Researcher: An arginine on a target helix, held by a glutamate and an asparagine of the binder, is the landmark of this site. The target is cobalt-precorrin-6A reductase from Rhodobacterales, and the binder is a nanobody, numbered sequentially rather than by an antibody scheme.

Target: MKLLLLAGTAEARALAERLAGNARFDPVASLAGATDRPAAYAVALRVGGFGGDAGFEKYCRDKRIEAIVDATHPFARVMPRRAQAVAARLGLRHLRLLRPGWVAGPGDDWRWVEDARSVTAAVPPGARVFLATGRQSLDGFAELARGRHLIVRVIDPPQAPFPFAQGGWLIGRPPFSIDDEIRTLRDHRIGVLVVKDSGGPTAAKLEAARALGLPVVMIRRPPPPPGARVENVEAALEWLERLP

Starting nanobody: EVQLVESGGGVVQPGGSLRLSCAASGFTFENYRMSWVRQAPGKGPEWVSSIGGLRDNPLYADSVKGRFTISRDNSKNTLYLQMNSLRPEDTALYYCARDKFNGDLPRGKFGFDHSSQGTLVTVSS

The two are predicted to dock like this:
């Protein structure tokens, strides 16, 4: 069975490792190539875009793809919708492998917002804000920055100066311990943490916010496309084994 | 080396008040969320209240809301529970606990890595 694995998450890499050596599947993993080249994938790998909706459909036809497993990041918007739509048009089997989001517990003060532009309404004027949303564009946060102090963590030093009147870049490379995150939040006198609900096994920044009693503005994931969805690699393997 | 020592328990009539204290040592107190937990005779532990390290975000179980007040003094490394309008149902062993960071416990649950031995609060008419 010719299988296209849309990758970019730890779940995608783990699934590829489980598919390696399984003669039932002929998997190709796909990475957009937005950042560093991965050291290795346990299955055949392609890197690069597909050329929009038409290019993706053409790839699936030309390579005779029979099933798509979309294991792209929870905050991906374009590829999950594209993959589902193309699979429906071509009659392909389609699965969204989507890890669960984080669940608040006692001591968490989480305030859900629908997108980055909605964050400002949840953050008091004058607040000191830690943005742990990744290195995506800051375009959605310009209004938040008016009258607030923004600390934005990035892995690599940016070439451009910090774009807002108050705040700055914080250079740091994961992983971060809970103690490191507590120190960061205290040293910068952070009053509000802003994060995306990306989920996953490590949430040191959320544990630090709980420990200190800080509010968290949690940005909701985009809705997944319709169709089959599983939350872990074992369930994805089970779904694949049930295919004819 | 982590030590939590509570005090302030005793016998009171219904409607009475007590103030519990918990002295902490052996760790950076203000970096930890702290809780009060109680255990009535023959029952499992029941979380009562917690407060963040910067004295923000106090939380209460529904059974004690409006009657109990948690507080902390980080300069004295001390946690407090002011218990007012006490009821017979509040009779329990009360202990303080340090919240555990997300270790082996499932996300979304309280976990404690150290607790005091407990002080008995008896509310009887």
């Amino acid at each position: 069975m010719k299988l296209l694995l849309l990758a970019g998450t730890a779940e995608a890499r783990a699934l590829a490792e489980r598919l390696a050596g399984n003669a039932r599947f002929d998997p190709v993993a796909s990475l957009a190539g937005a950042t560093d080249r991965p050291a290795a994938y346990a299955v055949a790998l392609r890197v690069g875009g597909f050329g929009g909706d038409a290019g993706f459909e053409k790839y699936c036809r030309d390579k005779r793809i029979e099933a798509i497993v979309d294991a792209t990041h929870p905050f991906a918007r374009v590829m999950p919708r594209r993959a589902q739509a193309v699979a429906a048009r071509l009659g392909l089997r389609h699965l969204r492998l989507l890890r669960p989001g984080w669940v608040a517990g006692p001591g968490d003060d989480w305030r859900w917002v629908e997108d980055a532009r909605s964050v400002t309404a949840a953050v008091p004027p004058g607040a000191r804000v830690f943005l742990a949303t990744g290195r995506q564009s800051l375009d959605g946060f310009a209004e938040l920055a008016r009258g607030r102090h923004l600390i934005v963590r990035v892995i690599d030093p940016p070439q451009a100066p910090f774009p807002f009147a108050q705040g700055g870049w914080l250079i740091g490379r994961p992983p971060f311990s809970i103690d490191d995150e507590i120190r960061t939040l205290r040293d910068h006198r952070i009053g509000v943490l802003v994060v995306k609900d990306s989920g996953g096994p490590t949430a040191a920044k959320l544990e630090a916010a709980r420990a200190l009693g800080l509010p968290v503005v949690m940005i909701r994931r985009p809705p997944p496309p319709p169709g089959a969805r599983v939350e872990n690699v074992e369930a994805a393997l089970e779904w694949l084994e049930r295919l004819p | 080396e982590v030590q939590l020592v509570e005090s302030g328990g005793g016998v009171v009539q219904p409607g009475g008040s007590l103030r519990l204290s918990c002295a902490a040592s052996g760790f950076t107190f203000e970096n930890y969320r702290m809780s009060w937990v109680r255990q009535a005779p023959g029952k499992g532990p029941e979380w009562v209240s917690s407060i963040g390290g910067l004295r923000d975000n106090p939380l209460y179980a529904d059974s004690v809301k409006g009657r109990f007040t948690i507080s902390r003094d980080n300069s004295k490394n001390t946690l407090y529970l002011q218990m007012n309008s006490l009821r017979p149902e509040d009779t329990a062993l009360y202990y303080c606990a340090r919240d555990k960071f997300n270790g082996d416990l499932p996300r979304g649950k309280f976990g404690f890595d150290h607790s005091s031995q407990g002080t008995l609060v008896t509310v009887s008419s």

Modeller: That arginine is the target's Arg186. All structures and outcomes here are computed, with each substitution's effect inferred from a predicted interface rather than measured. Each trial is compared with the reference, the best design so far.

Researcher: What happens with binder glycine 53 to leucine plus glycine 108 to serine?

Modeller: Gly53 makes a backbone hydrogen bond with target Ala211, and Gly108 grazes target Gly105 and Pro106. Predicted affinity decreases. The variant has no reliable pose; leucine may crowd the backbone pairing, but either substitution could be responsible.

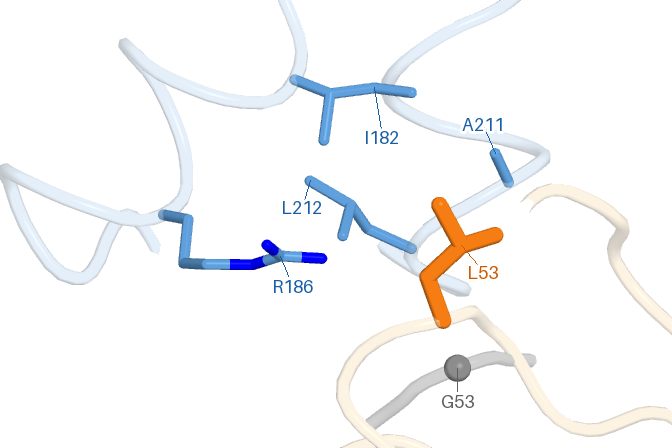
Glycine 53 to leucine near target Ile182, Arg186, Ala211 and Leu212, with the old residue gray, the new one orange and the target's residues blue. Throughout, dashed lines are the polar contacts of just the one model drawn; the text counts only contacts that most of the models share.

Researcher: And binder asparagine 31 to arginine?

Modeller: Asn31 rests against target Ile182 and hydrogen bonds to Arg186. The calculation disfavors the substitution. Its placement is uncertain, but a long, positive side chain plausibly suits the neighborhood of a target arginine less than a small, neutral amide does.

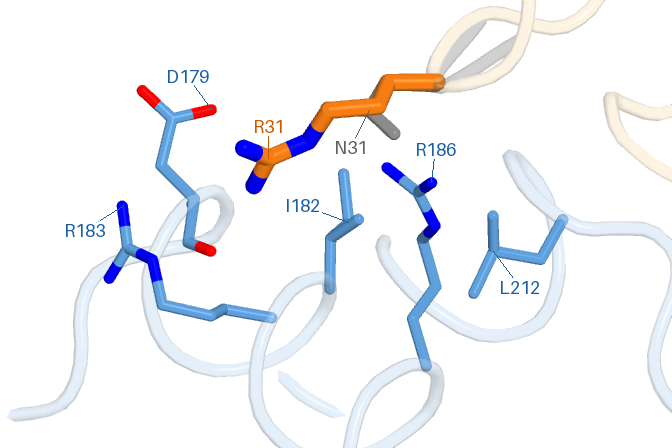
Asparagine 31 to arginine, overlaid on the reference pose near target Ile182, Arg183 and Arg186.

Researcher: What about binder glycine 52 to tryptophan with phenylalanine 110 to lysine?

Modeller: Gly52 lightly touches target Ala211, Leu212 and Gly213, while Phe110 lies against target Pro106. The pair is predicted to diminish binding. No dependable pose emerges, so crowding by tryptophan and loss of the ring against proline are only possible explanations.

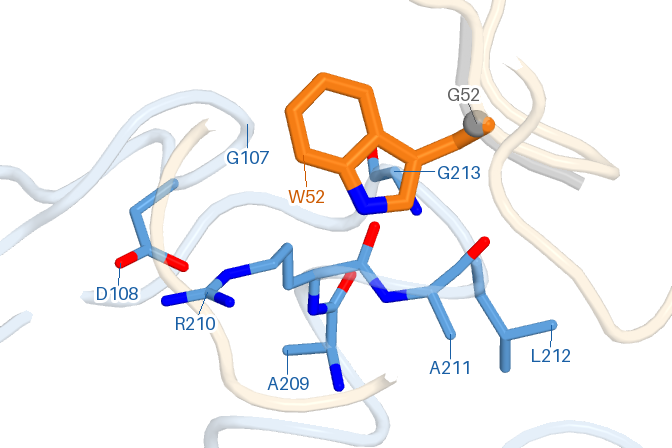
Glycine 52 to tryptophan, overlaid on the reference pose near target Arg210, Ala211, Leu212 and Gly213.

Researcher: Suppose the binder takes glycine 52 to threonine and glycine 108 to phenylalanine.

Modeller: Both glycines skim the target, around its Ala211 and Pro106 respectively. This combination is computed to be unfavorable. The new contacts cannot be trusted, though one or both positions may lack room for a side chain.

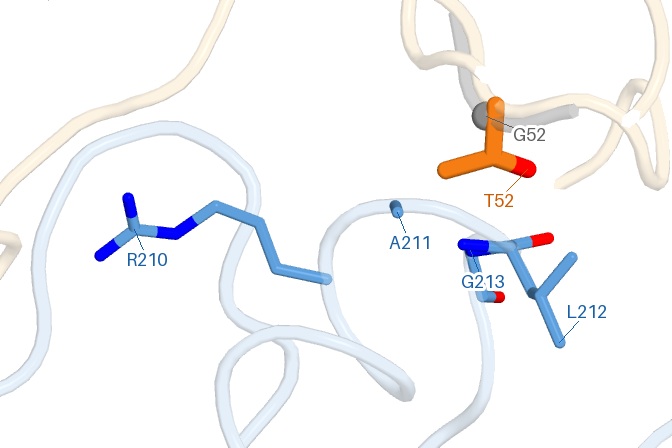
Glycine 52 to threonine, overlaid on the reference pose near target Ala211, Leu212 and Gly213.

Researcher: How does binder arginine 107 to phenylalanine fare?

Modeller: Arg107 sits close to another positive charge, target Arg210. With phenylalanine, predicted affinity decreases, and the pose is unresolved. Relieving repulsion would not explain that, so the arginine may offer something an aromatic ring cannot.

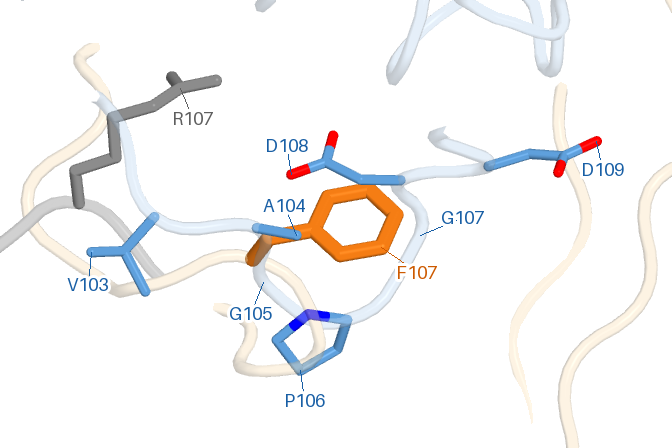
Arginine 107 to phenylalanine, overlaid on the reference pose near target Pro106, Asp108 and Asp109.

Researcher: And binder glycine 53 to valine with asparagine 102 to arginine?

Modeller: Gly53 pairs with the backbone of target Ala211, and Asn102 brushes target Ile178 and Glu207. The variant is disfavored by the calculation and cannot be placed with confidence. Branched valine could obstruct the close backbone approach, although its effect is not separated from the arginine's.

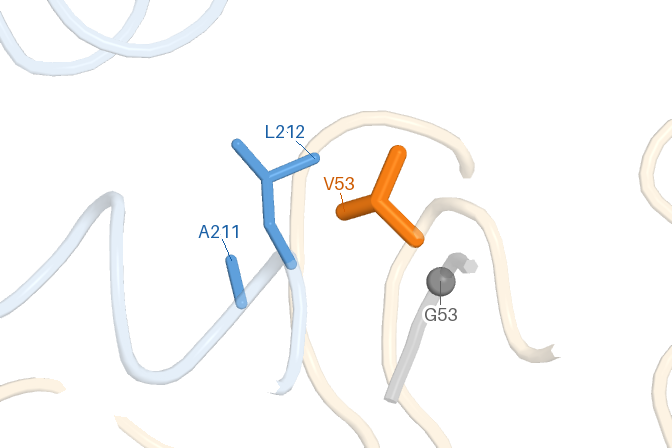
Glycine 53 to valine beside target Ala211 and Leu212.

Researcher: What of binder threonine 28 to asparagine plus asparagine 31 to histidine?

Modeller: Thr28 just reaches target Arg186, while Asn31 bonds to it and touches target Ile182. Together the substitutions are predicted to diminish binding. The geometry is uncertain, but histidine may fail to reproduce the amide's fit. The starting design remains the reference.

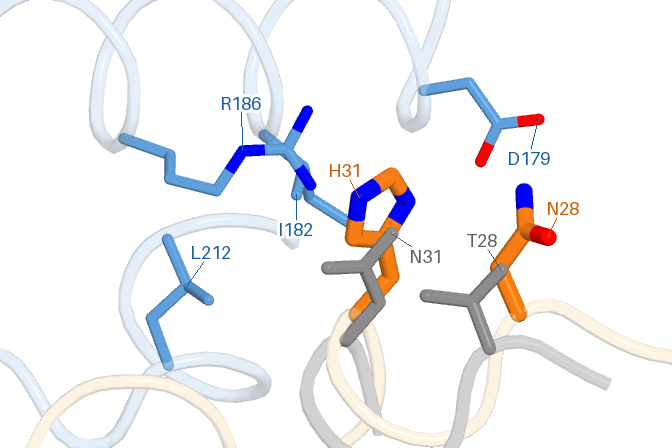
Asparagine 31 to histidine and threonine 28 to asparagine near target Ile182 and Arg186.

Researcher: What does binder phenylalanine 101 to leucine do?

Modeller: Phe101 presses against target Ile178, Ile182 and Ala211, a nonpolar patch on the helices. Predicted affinity increases greatly, and this becomes the reference. Leu101 keeps both isoleucine contacts but leaves Ala211, and binder Arg107 gains a salt bridge with target Asp108. The smaller hydrophobic side chain probably lets the loop settle more comfortably.

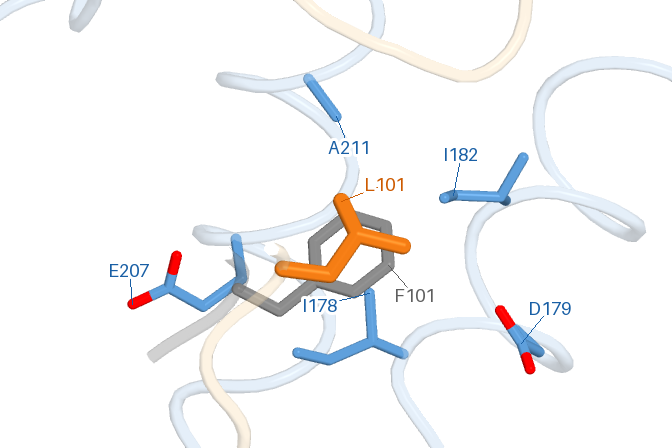
Phenylalanine 101 to leucine near target Ile178, Ile182 and Ala211.

Researcher: On that background, what about binder arginine 107 to threonine?

Modeller: Arg107 now forms salt bridges with target Asp108 and Glu207 and leans on target Trp110, still near Arg210. The substitution is computed to be strongly unfavorable. Thr107 makes no consistent contact, and binder Arg33 and Asn57 shift theirs. Arginine's reach and charge seem to outweigh the nearby repulsion, which also fits the phenylalanine result.

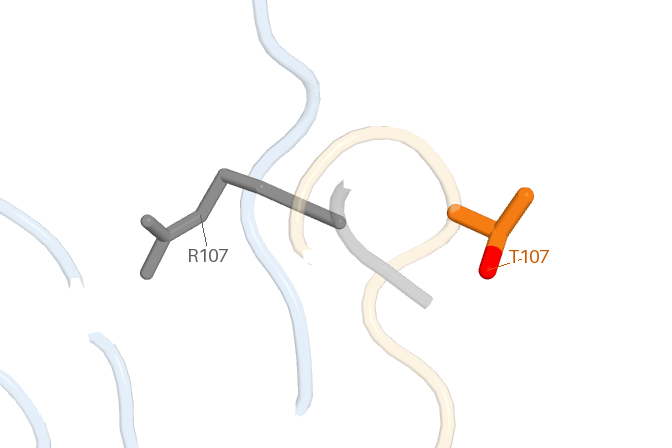
Arginine 107 to threonine, with the old binder overlaid on the new pose and no target residue close enough to draw.

Researcher: And binder aspartate 56 to leucine?

Modeller: Asp56 has no stable partner on the target. Leucine is predicted to boost binding and is carried forward. It settles against target Gly213, though binder Leu59 loses target Gly107 and binder Arg107 loses target Trp110. A nonpolar side chain likely covers this loop glycine better than a carboxylate that prefers water.

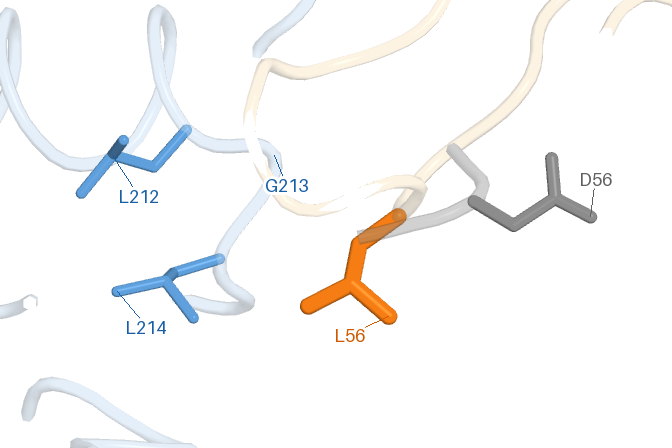
Aspartate 56 to leucine beside target Leu212, Gly213 and Leu214.

Researcher: How about binder arginine 33 to tyrosine?

Modeller: Arg33 lies against target Gly107 and Ala211, sharing a backbone hydrogen bond with the latter. Predicted affinity decreases sharply, so arginine stays. There is no credible pose to inspect, but a rigid ring may not fit where the flexible arginine does.

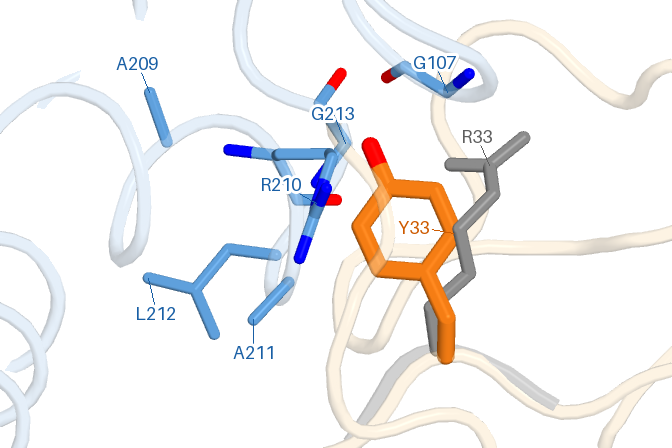
Arginine 33 to tyrosine, overlaid on the reference pose near target Gly107, Arg210 and Ala211.

Researcher: What follows from binder arginine 55 to alanine with asparagine 102 to threonine?

Modeller: Arg55 makes no lasting contact, and Asn102 grazes target Ile178, Glu207 and Arg210. The calculation favors the pair, and both enter the reference. Ala55 also lacks a partner, and Thr102 only brushes target Ile178 and Glu207, so the contacts do not explain the gain.

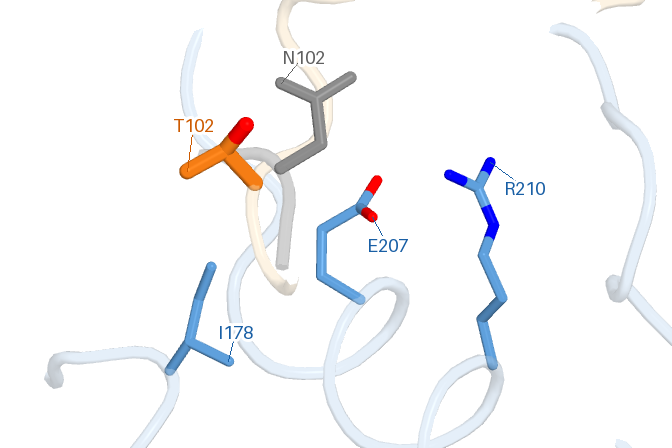
Asparagine 102 to threonine near target Ile178, Glu207 and Arg210.

Researcher: And binder proline 106 to arginine with glycine 111 to leucine?

Modeller: Neither original residue steadily touches the target. Predicted affinity increases, and both substitutions are kept. Arg106 just reaches target Pro100 and Gly101, while Leu111 finds no regular partner. Binder Arg33 trades its contact with target Gly107 for one with Arg210 and a hydrogen bond to the target's Pro106 backbone, and binder Leu101 loses target Ile182. The binder loop may be reshaped, but neither substitution can take the credit alone.

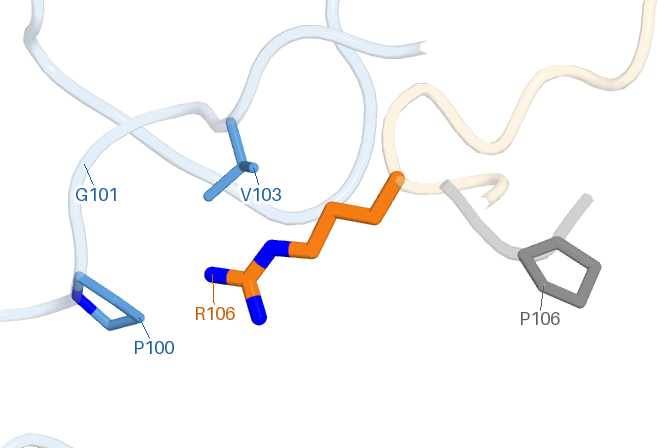
Proline 106 to arginine, with the old binder overlaid on the new pose near target Pro100, Gly101 and Val103.

Researcher: What about binder threonine 102 to serine?

Modeller: In this reference, Thr102 hydrogen bonds to target Glu207 through both backbone and side chain. Predicted affinity is essentially unchanged, and threonine stays. Ser102 merely skims target Ile178 and Glu207, and binder Gly103 loses its own bond to that glutamate, suggesting these bonds add little overall.

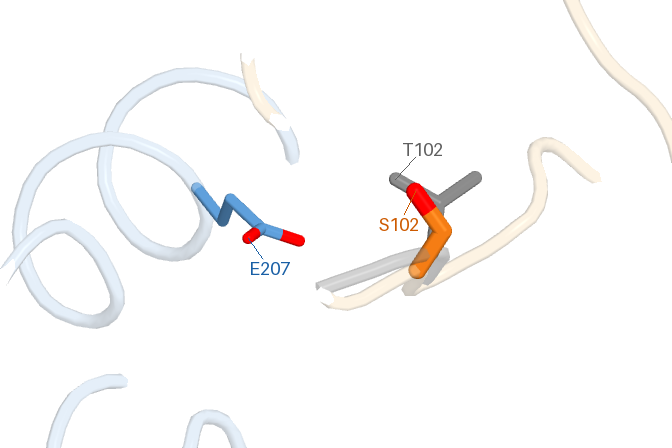
Threonine 102 to serine beside target Glu207.

Researcher: Which design ranks highest overall?

Modeller: The one carrying Ala55, Leu56, Leu101, Thr102, Arg106 and Leu111. Its interface is confidently modelled, and its predicted binding is far better than the start's.

Final nanobody: EVQLVESGGGVVQPGGSLRLSCAASGFTFENYRMSWVRQAPGKGPEWVSSIGGLALNPLYADSVKGRFTISRDNSKNTLYLQMNSLRPEDTALYYCARDKLTGDLRRGKFLFDHSSQGTLVTVSS

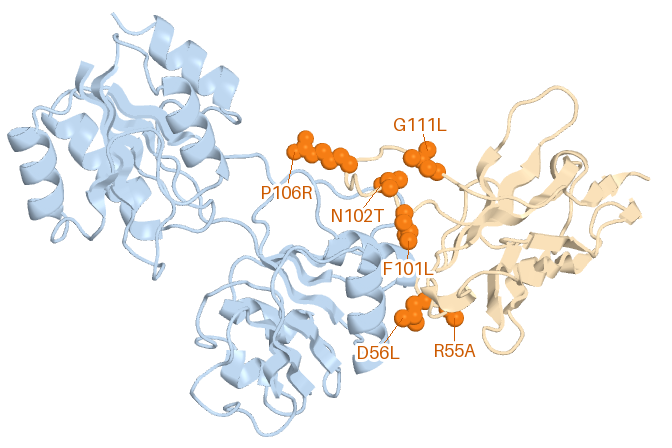
The whole final complex, with the target pale blue, the binder pale orange and side chains that differ from the start as orange spheres.

Researcher: So what does this target want from a binder?

Modeller: The predictions favor close backbone pairing with target Ala211 and Leu212, supplied by binder Arg33, Gly53 and Leu54. Moderate hydrophobic side chains surround it: binder Leu56 on target Gly213, and leucine in preference to phenylalanine at binder position 101, on target Ile178. Binder Leu105 covers target Trp102, Trp110 and Leu206, though no trial tests it.

At target Arg186, the modelled interface uses an acid and a small amide, binder Glu30 and Asn31. The predictions also favor long, flexible arginines at binder positions 33 and 107, while position 102 accepts threonine or serine. In the binder, they argue against arginine at 31, tyrosine at 33, and phenylalanine or threonine at 107. Enlarging its glycines 52, 53 and 108 or putting lysine at 110 also looks unfavorable, though that evidence comes only from paired substitutions.